# Sequence changes in a 74-residue minibinder against the CRISPR protein Csm2

The target is the CRISPR system Cms protein Csm2 from Eubacteriales; the sequence used may be a single domain of it.

Target sequence: MKKAGLIKDEAPKPAAAPAPRAPAAAPPQQALPVLGDDYVDQAEQVIRDFSQEKNFRFFTTSKIRNILSMVSDLYSQVTLNNTGTLTADMQDSLRSMRVRLVYECGRERAVNDFVQRAQLLPYLQGIGNDRQKFLRFARYMEALVAYHRYHGGKD

Starting binder sequence: ESARELYRRLARMRDRFEEEGSVSEEDKREYERLYDEFLRALRDEDDDDDDDEEERDLKLIFLFFDDFHDAFFQ

Here is the predicted structure of the unmutated complex.
Amino acid sequence: MKKAGLIKDEAPKPAAAPAPRAPAAAPPQQALPVLGDDYVDQAEQVIRDFSQEKNFRFFTTSKIRNILSMVSDLYSQVTLNNTGTLTADMQDSLRSMRVRLVYECGRERAVNDFVQRAQLLPYLQGIGNDRQKFLRFARYMEALVAYHRYHGGKD
Amino acid sequence: ESARELYRRLARMRDRFEEEGSVSEEDKREYERLYDEFLRALRDEDDDDDDDEEERDLKLIFLFFDDFHDAFFQ
């Protein structure tokens, strides 16, 4: 049983909530995952694990670079903003980034597999307006790219 | 030491610096030295394959460390 991350809480499907014990809505346990201080090691493990799967060879450096580029544009803006919260424009950018990421997942199976293994969508959803959570997410993506290159990501 | 290990050290130093809010001049020099070593290790580990792709990967990673440096060490 995997924590396909979305299992217990697939929460995302409010419409299909077939009796999810839900009500407790004790979001506590379902919670969106949070990147811990060991996110660099986690990123390495994600890539190492993904490298054992069939679709890894189709997840090329250009594809993971495309994803990192989405993040790096906002990262530059956020680092220049010294407040602890993201501006409304930055939150709009996060929403756009999430849409773009979902679009890429629908376009390519290897991207979808990677995004699910790395849990990018739940982590991204959990940022809200929290500057530090966004910085951690962006740095997690950076680490994923670094280890993808190291573990023989292909074109 | 491999590029993988150098990256891990750099990322942990960056996280520590942000958590503490300040760094000594000695720590800053060590960070910069390790960063240069990391870039060289990435370049050396590629045989003589496509430099264009390698340069793009390095540029993206460099932007993250460069942005951190500009924002934190002003």

Every structure and every binding outcome below was computed; none has been tested by experiment.

## 1. S2Y

The first mutant was compared with the starting design, which served as the baseline. Binder residue S2 lies in the loop before helix 1 and made only slight contact with the target's Y150. The change put a large aromatic ring in place of a very small polar side chain. Predicted affinity decreased sharply, and S2 was kept. The model gave Y2 no reliable placement. The added bulk may have been hard to fit here, though the contacts do not show why.

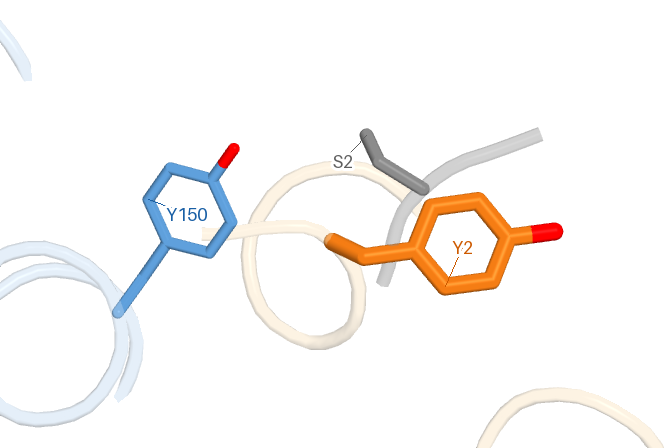
Close-up of S2Y laid onto the earlier design's pose, with the old side chain in gray, the new one in orange and the target's Y150 in blue. Here and below, any dashes link polar atoms that lie close in one sampled model; the text goes by what most predictions agree on, which may be fewer bonds.

## 2. Y7Q + R12Q

Both changes were in helix 1 of the binder. Y7 packed against the target's V40, E142, A143, A146 and Y147, and its side chain hydrogen-bonded to E142 and to the backbone of A143. R12 formed a salt bridge with the target's D41. Glutamine is polar but has neither an aromatic ring nor a charge. The mutant came out far behind in the prediction, and the baseline stood. No trustworthy pose emerged for either glutamine. Loss of the ring, the charge or both could be responsible; the pair cannot separate them.

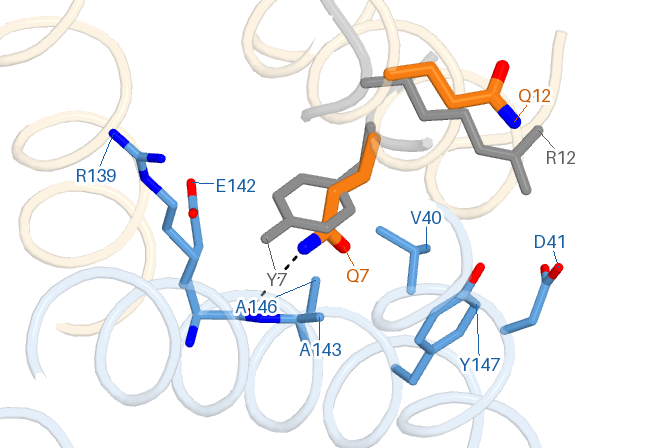
Close-up of Y7Q + R12Q with the target's V40, D41, R139, E142, A143, A146 and Y147.

## 3. E54S

E54, in helix 3 of the binder, packed against the target's R149 but formed no salt bridge with it. Serine is smaller and uncharged. The change is predicted to strengthen binding, and E54S was carried into a new baseline. S54 only grazed R149, so the contacts show a loss rather than a gain and do not explain the improvement. At most, they suggest that a glutamate without a salt bridge was cheap to give up.

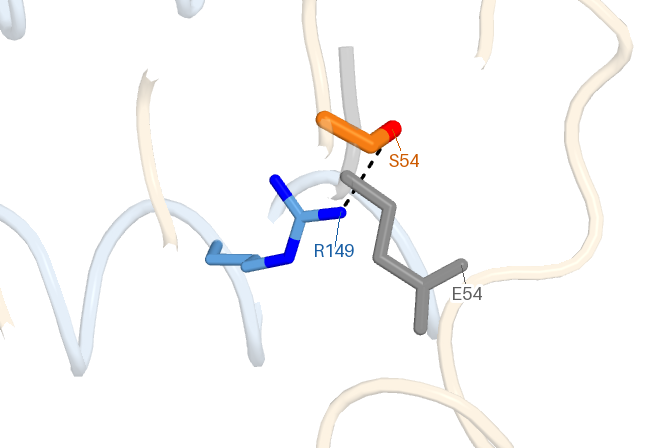
Close-up of E54S beside the target's R149.

## 4. L60T

On the E54S baseline, binder residue L60 in helix 3 packed against the target's R65, L68 and S69. Threonine is shorter and more polar. This mutant is predicted to weaken binding by a wide margin, so L60 remained. T60 could not be placed with confidence. The likely cause is the loss of greasy surface facing L68.

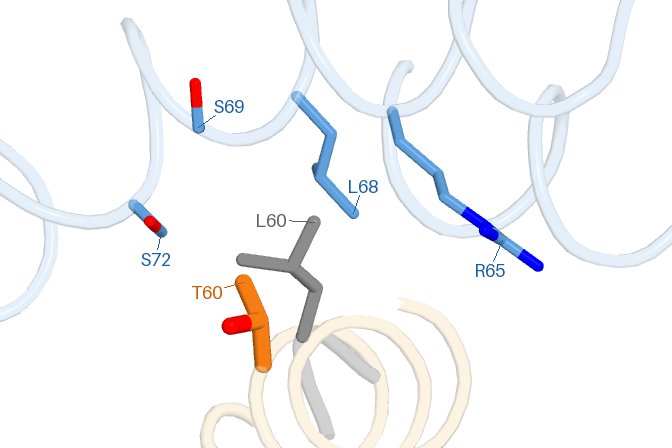
Close-up of L60T with the target's R65, L68, S69 and S72.

## 5. F38Y

F38, in helix 2 of the binder, sat at the edge of the interface, with marginal contact to the target's Y150. Tyrosine keeps the ring and adds a hydroxyl group. The change is predicted to be neutral, and the baseline was left as it was. Y38 hydrogen-bonded to Y150. Elsewhere, binder residue D57 gained packing on the target's V145 but lost its salt bridge with R149, which may have offset the new bond.

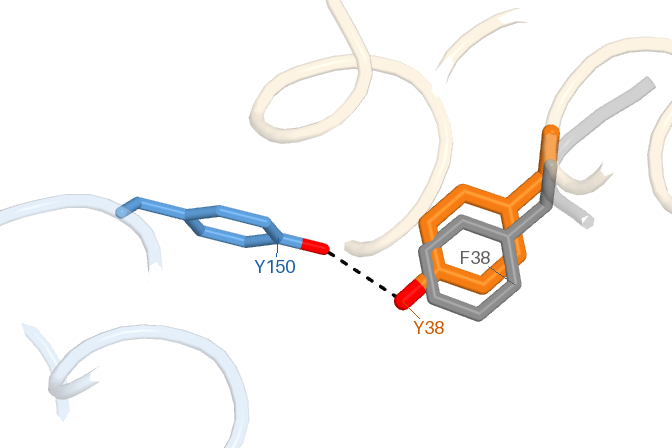
Close-up of F38Y beside the target's Y150.

## 6. D57A

D57, in helix 3 of the binder, packed against the target's R65 and formed salt bridges with both R65 and R149. Alanine removes the charge and most of the side chain. On this baseline the change is predicted to be strongly deleterious, and D57 was retained. The model reached no dependable pose for A57. Losing an acid that paired with two arginines is a plausible reason.

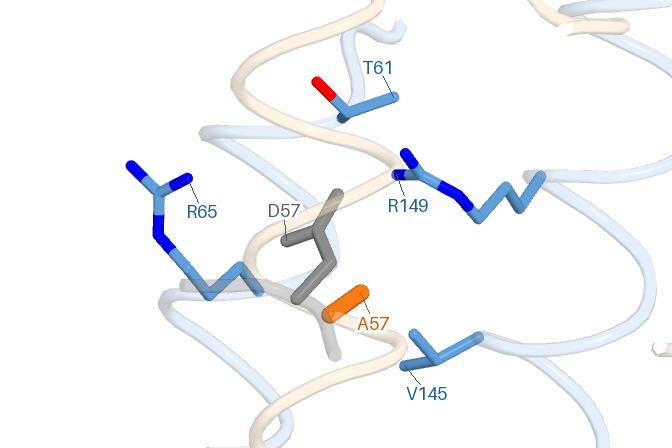
Close-up of D57A laid onto the earlier design's pose, with the target's T61, R65, V145 and R149.

## 7. F65Y + F68I

Both residues belong to helix 3 of the binder. F65 packed against the target's E142, while F68 made only faint contact with Y75 and R139. The first change added a hydroxyl group; the second swapped an aromatic ring for a branched aliphatic chain. Predicted affinity fell heavily, and neither change was kept. Neither new side chain had a confident position. The contacts do not say which change did the damage.

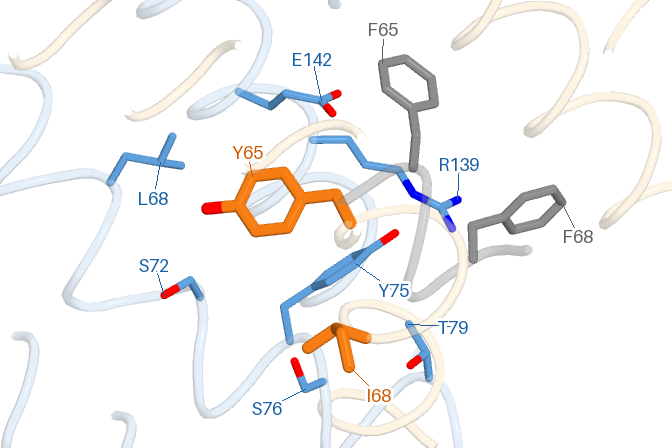
Close-up of F65Y + F68I laid onto the earlier design's pose, with the target's L68, S72, Y75, S76, T79, R139 and E142.

## 8. F64L

F64, in helix 3 of the binder, packed against five target residues: L68, S72, Y75, A138 and E142. Leucine is still hydrophobic, but smaller and not aromatic. The mutant came out behind in the prediction, by a plain margin, and F64 stayed. L64 still packed on Y75, A138 and E142 but no longer reached L68 or S72. Two binder salt bridges also disappeared, E53 with the target's R65 and D57 with R149. The smaller side chain probably filled the site less well.

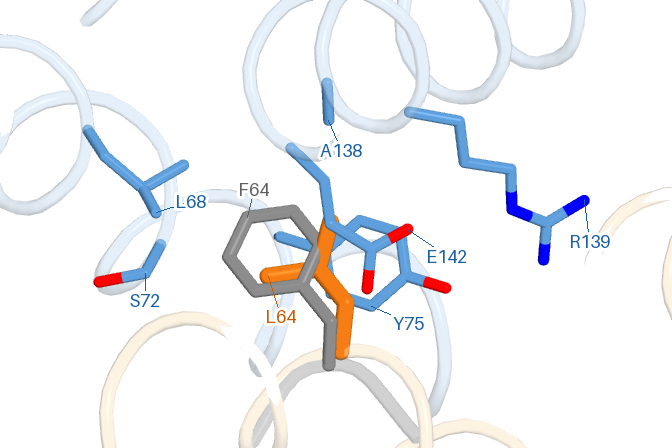
Close-up of F64L with the target's L68, S72, Y75, A138, R139 and E142.

## 9. R4E

R4, in helix 1 of the binder, packed against the target's Y147 and Y150. Glutamate reverses its charge. In the prediction, the mutant was level with the baseline, which did not move. E4 kept the packing on both tyrosines and gained a hydrogen bond to Y147, but it sat near the like-charged E44 of the target. Binder residue R8 gained packing on V40, while D57 lost its salt bridge with R149. These gains and losses may roughly cancel.

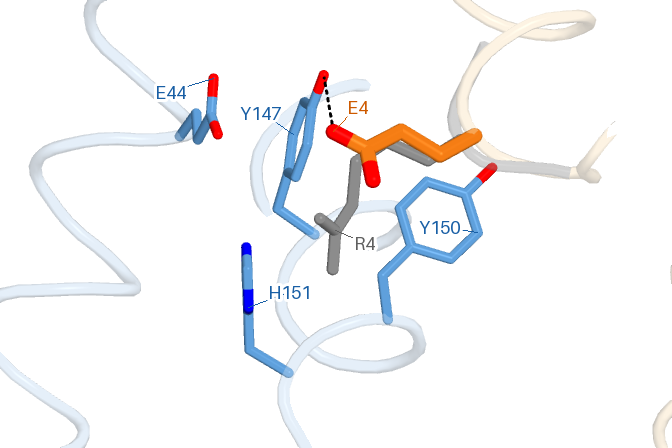
Close-up of R4E with the target's E44, Y147, Y150 and H151.

## 10. L42F + D46E

L42, in helix 2 of the binder, packed against the target's R149, and D46, in the following loop, formed a salt bridge with the same arginine. Both changes enlarged the side chain while preserving its general character, hydrophobic at 42 and acidic at 46. The pair is predicted to be highly deleterious, and the baseline was unchanged. No secure pose was found for F42 or E46. Since charge and hydrophobicity were conserved, the added size may be at fault, but its source within the pair is unknown.

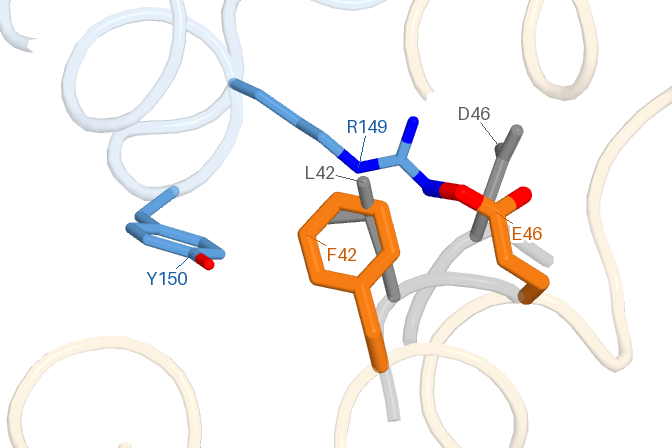
Close-up of L42F + D46E with the target's R149 and Y150.

## 11. R4E + D67V

R4E was tried again, now joined by a change in helix 3 of the binder. R4 packed on the target's Y147 and Y150; D67 packed on Y75 and S76 and hydrogen-bonded to S76. Predicted affinity increased, and both changes entered the new baseline. E4 made the same contacts as in the single mutant. V67 packed on Y75, S76 and T79. Binder residue R56 no longer sat near the like-charged R65, and D57 lost its salt bridge with R149. Because R4E alone had been neutral, the gain suggests a benefit from V67 in this pairing, probably through hydrophobic packing.

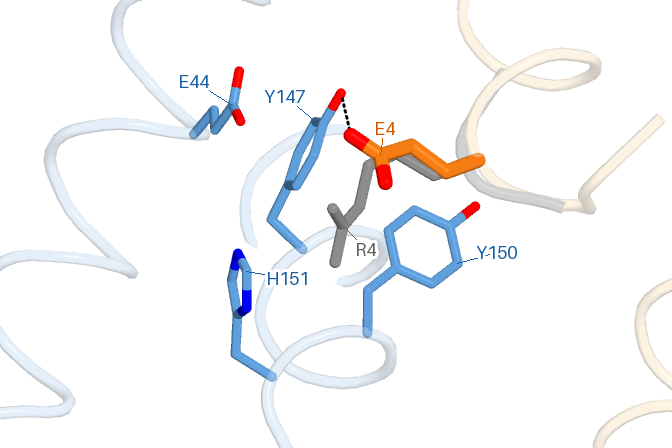
Close-up of R4E from the R4E + D67V mutant, with the target's E44, Y147, Y150 and H151.

## 12. E4W + R14W

Both changes placed tryptophan in helix 1 of the binder. E4 packed on the target's Y147 and Y150 and hydrogen-bonded to Y147, despite the nearby E44. R14 packed on R139, a like charge, and formed a salt bridge with E142. The mutant is predicted to bind much more weakly, and E4 and R14 were kept. Neither tryptophan settled into a confident pose. Loss of the salt bridge with E142 may have contributed, but the two changes were not separated.

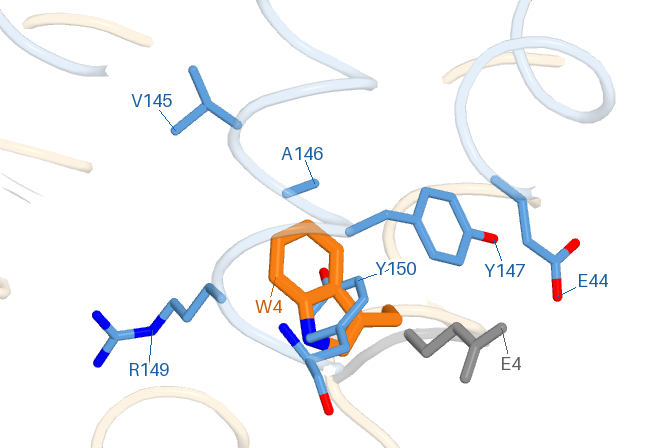
Close-up of E4W laid onto the earlier design's pose, with the target's E44, V145, A146, Y147, R149 and Y150.

## 13. D70I

D70, in helix 3 of the binder, had no steady contact with the target. Isoleucine replaces its charge with a hydrophobic side chain. The change is predicted to weaken binding, and D70 was retained. I70 made only fleeting contact with the target's L80. Meanwhile, binder residue E4 lost its hydrogen bond to Y147, and D15 lost its salt bridge with R139. A hydrophobic side chain with so little to pack against probably offers little in return.

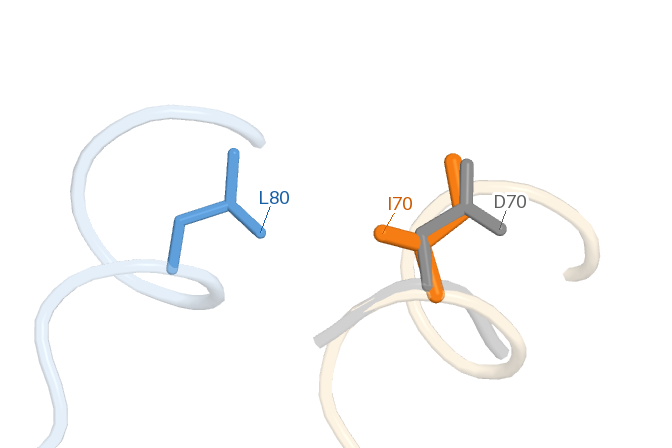
Close-up of D70I beside the target's L80.

## 14. D15Y

D15, in helix 1 of the binder, hydrogen-bonded to and packed against the target's Y39, and formed a salt bridge with R139. Tyrosine is much larger and carries no charge. The mutant fell far behind in the prediction, leaving D15 in the baseline. Y15 had no reliable pose. Loss of the acid facing R139 is a likely contributor.

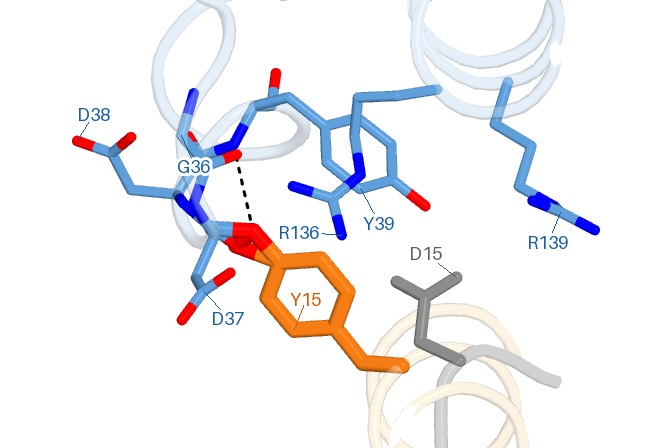
Close-up of D15Y with the target's G36, D37, D38, Y39, R136 and R139.

## 15. F64Y

Position 64 was tested again, this time with the aromatic ring preserved. F64 still packed on the target's L68, S72, Y75, A138 and E142, and tyrosine added only a hydroxyl group. That is nevertheless predicted to be severely deleterious, and F64 was kept. The model could not place Y64 confidently. The polar group may be poorly accommodated in this largely hydrophobic contact.

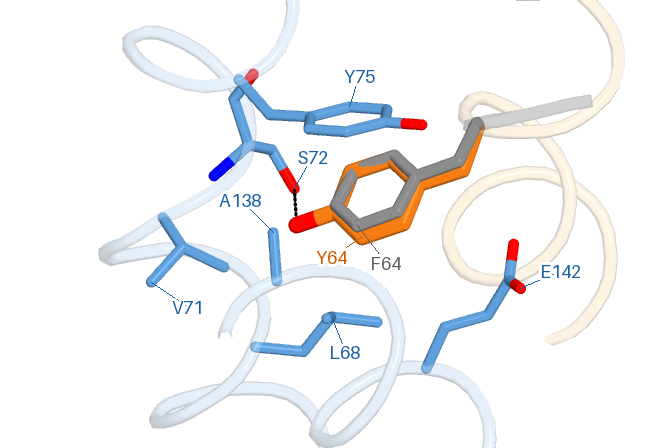
Close-up of F64Y with the target's L68, V71, S72, Y75, A138 and E142.

## 16. D57A

This change had been tried before, but the baseline now also carried E4 and V67. Here D57 packed on the target's R65 and formed a salt bridge with it, but not with R149. The mutant came out ahead in the prediction, and D57A joined the baseline. A57 still packed on R65. Among the other binder residues, Y7 gained packing on Y150, and E53 gained packing on T61 and R65. In exchange, E4 lost its hydrogen bond to Y147, R8 its packing on V40, and D46 its salt bridge with R149. With no bridge to R149 left to lose, removing D57 may have cost less than before.

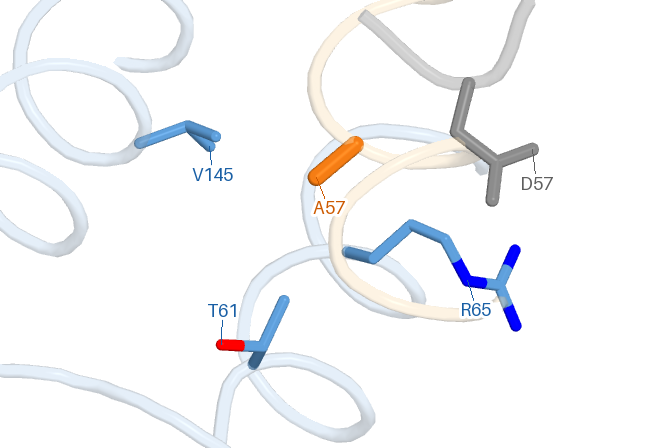
Close-up of D57A, with the old binder laid onto the new pose, and the target's T61, R65 and V145.

## 17. E18A + E32K

E18, in helix 1 of the binder, formed a salt bridge with the target's R139. E32, in helix 2, had no steady target contact. The first change removed a charge and the second reversed one. Binding is predicted to weaken greatly, and both glutamates stayed. Neither replacement had a confident pose. Loss of the bridge to R139 is a reasonable suspect, but E32K cannot be excluded.

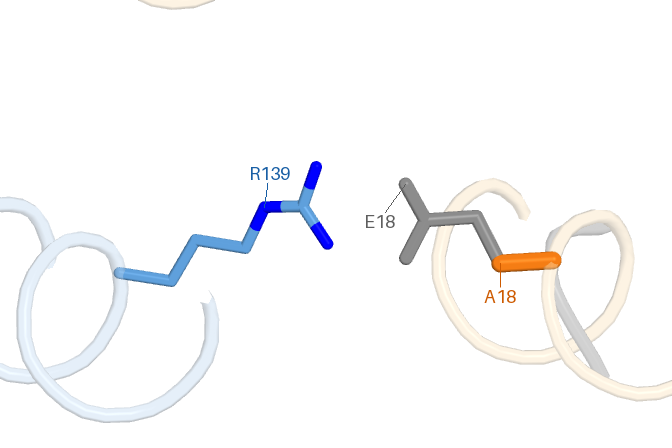
Close-up of E18A laid onto the earlier design's pose, beside the target's R139.

## Final design

The best design was the mutant from trial 16, which carries R4E + E54S + D57A + D67V. It is predicted to bind far better than the starting design.

Final binder sequence: ESAEELYRRLARMRDRFEEEGSVSEEDKREYERLYDEFLRALRDEDDDDDDDESERALKLIFLFFDVFHDAFFQ

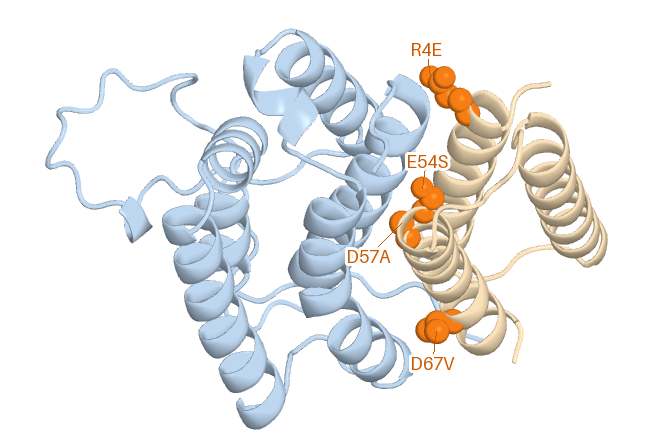
The whole final complex, with the target in pale blue, the binder in pale orange, and the side chains that differ from the start as orange spheres.

## What this target wants from a binder

The predictions favor a hydrophobic stripe along helix 3 of the binder. Position 64 has the clearest case: phenylalanine outperformed both the smaller leucine and the more polar tyrosine against the target's L68, S72, Y75, A138 and E142. Position 60 favors leucine over threonine beside L68. Valine at 67 appears to help next to Y75, S76 and T79, though it was tested only together with R4E. Hydrophobicity did not help everywhere: isoleucine at 70 found almost nothing to pack on and was predicted to be worse.

Helix 1 of the binder supplies matched charges. The predictions favor aspartate over tyrosine at 15, near the target's Y39 and R139. E18 opposite R139 and R14 opposite E142 also look worth keeping, as do Y7 and R12, but these were changed only in pairs. The same doubt applies to L42 with D46 and to F65 with F68.

Not every charge is needed. Serine was favored over glutamate at 54. At 57, the better choice depended on the rest of the binder: alanine lost badly on one baseline and won on a later one. Position 4 tolerated either arginine or glutamate, and position 38 either phenylalanine or tyrosine.

The predictions advise against adding bulk at position 2, polar groups at 60 or 64, and hydrophobic side chains where the target offers no surface to meet them.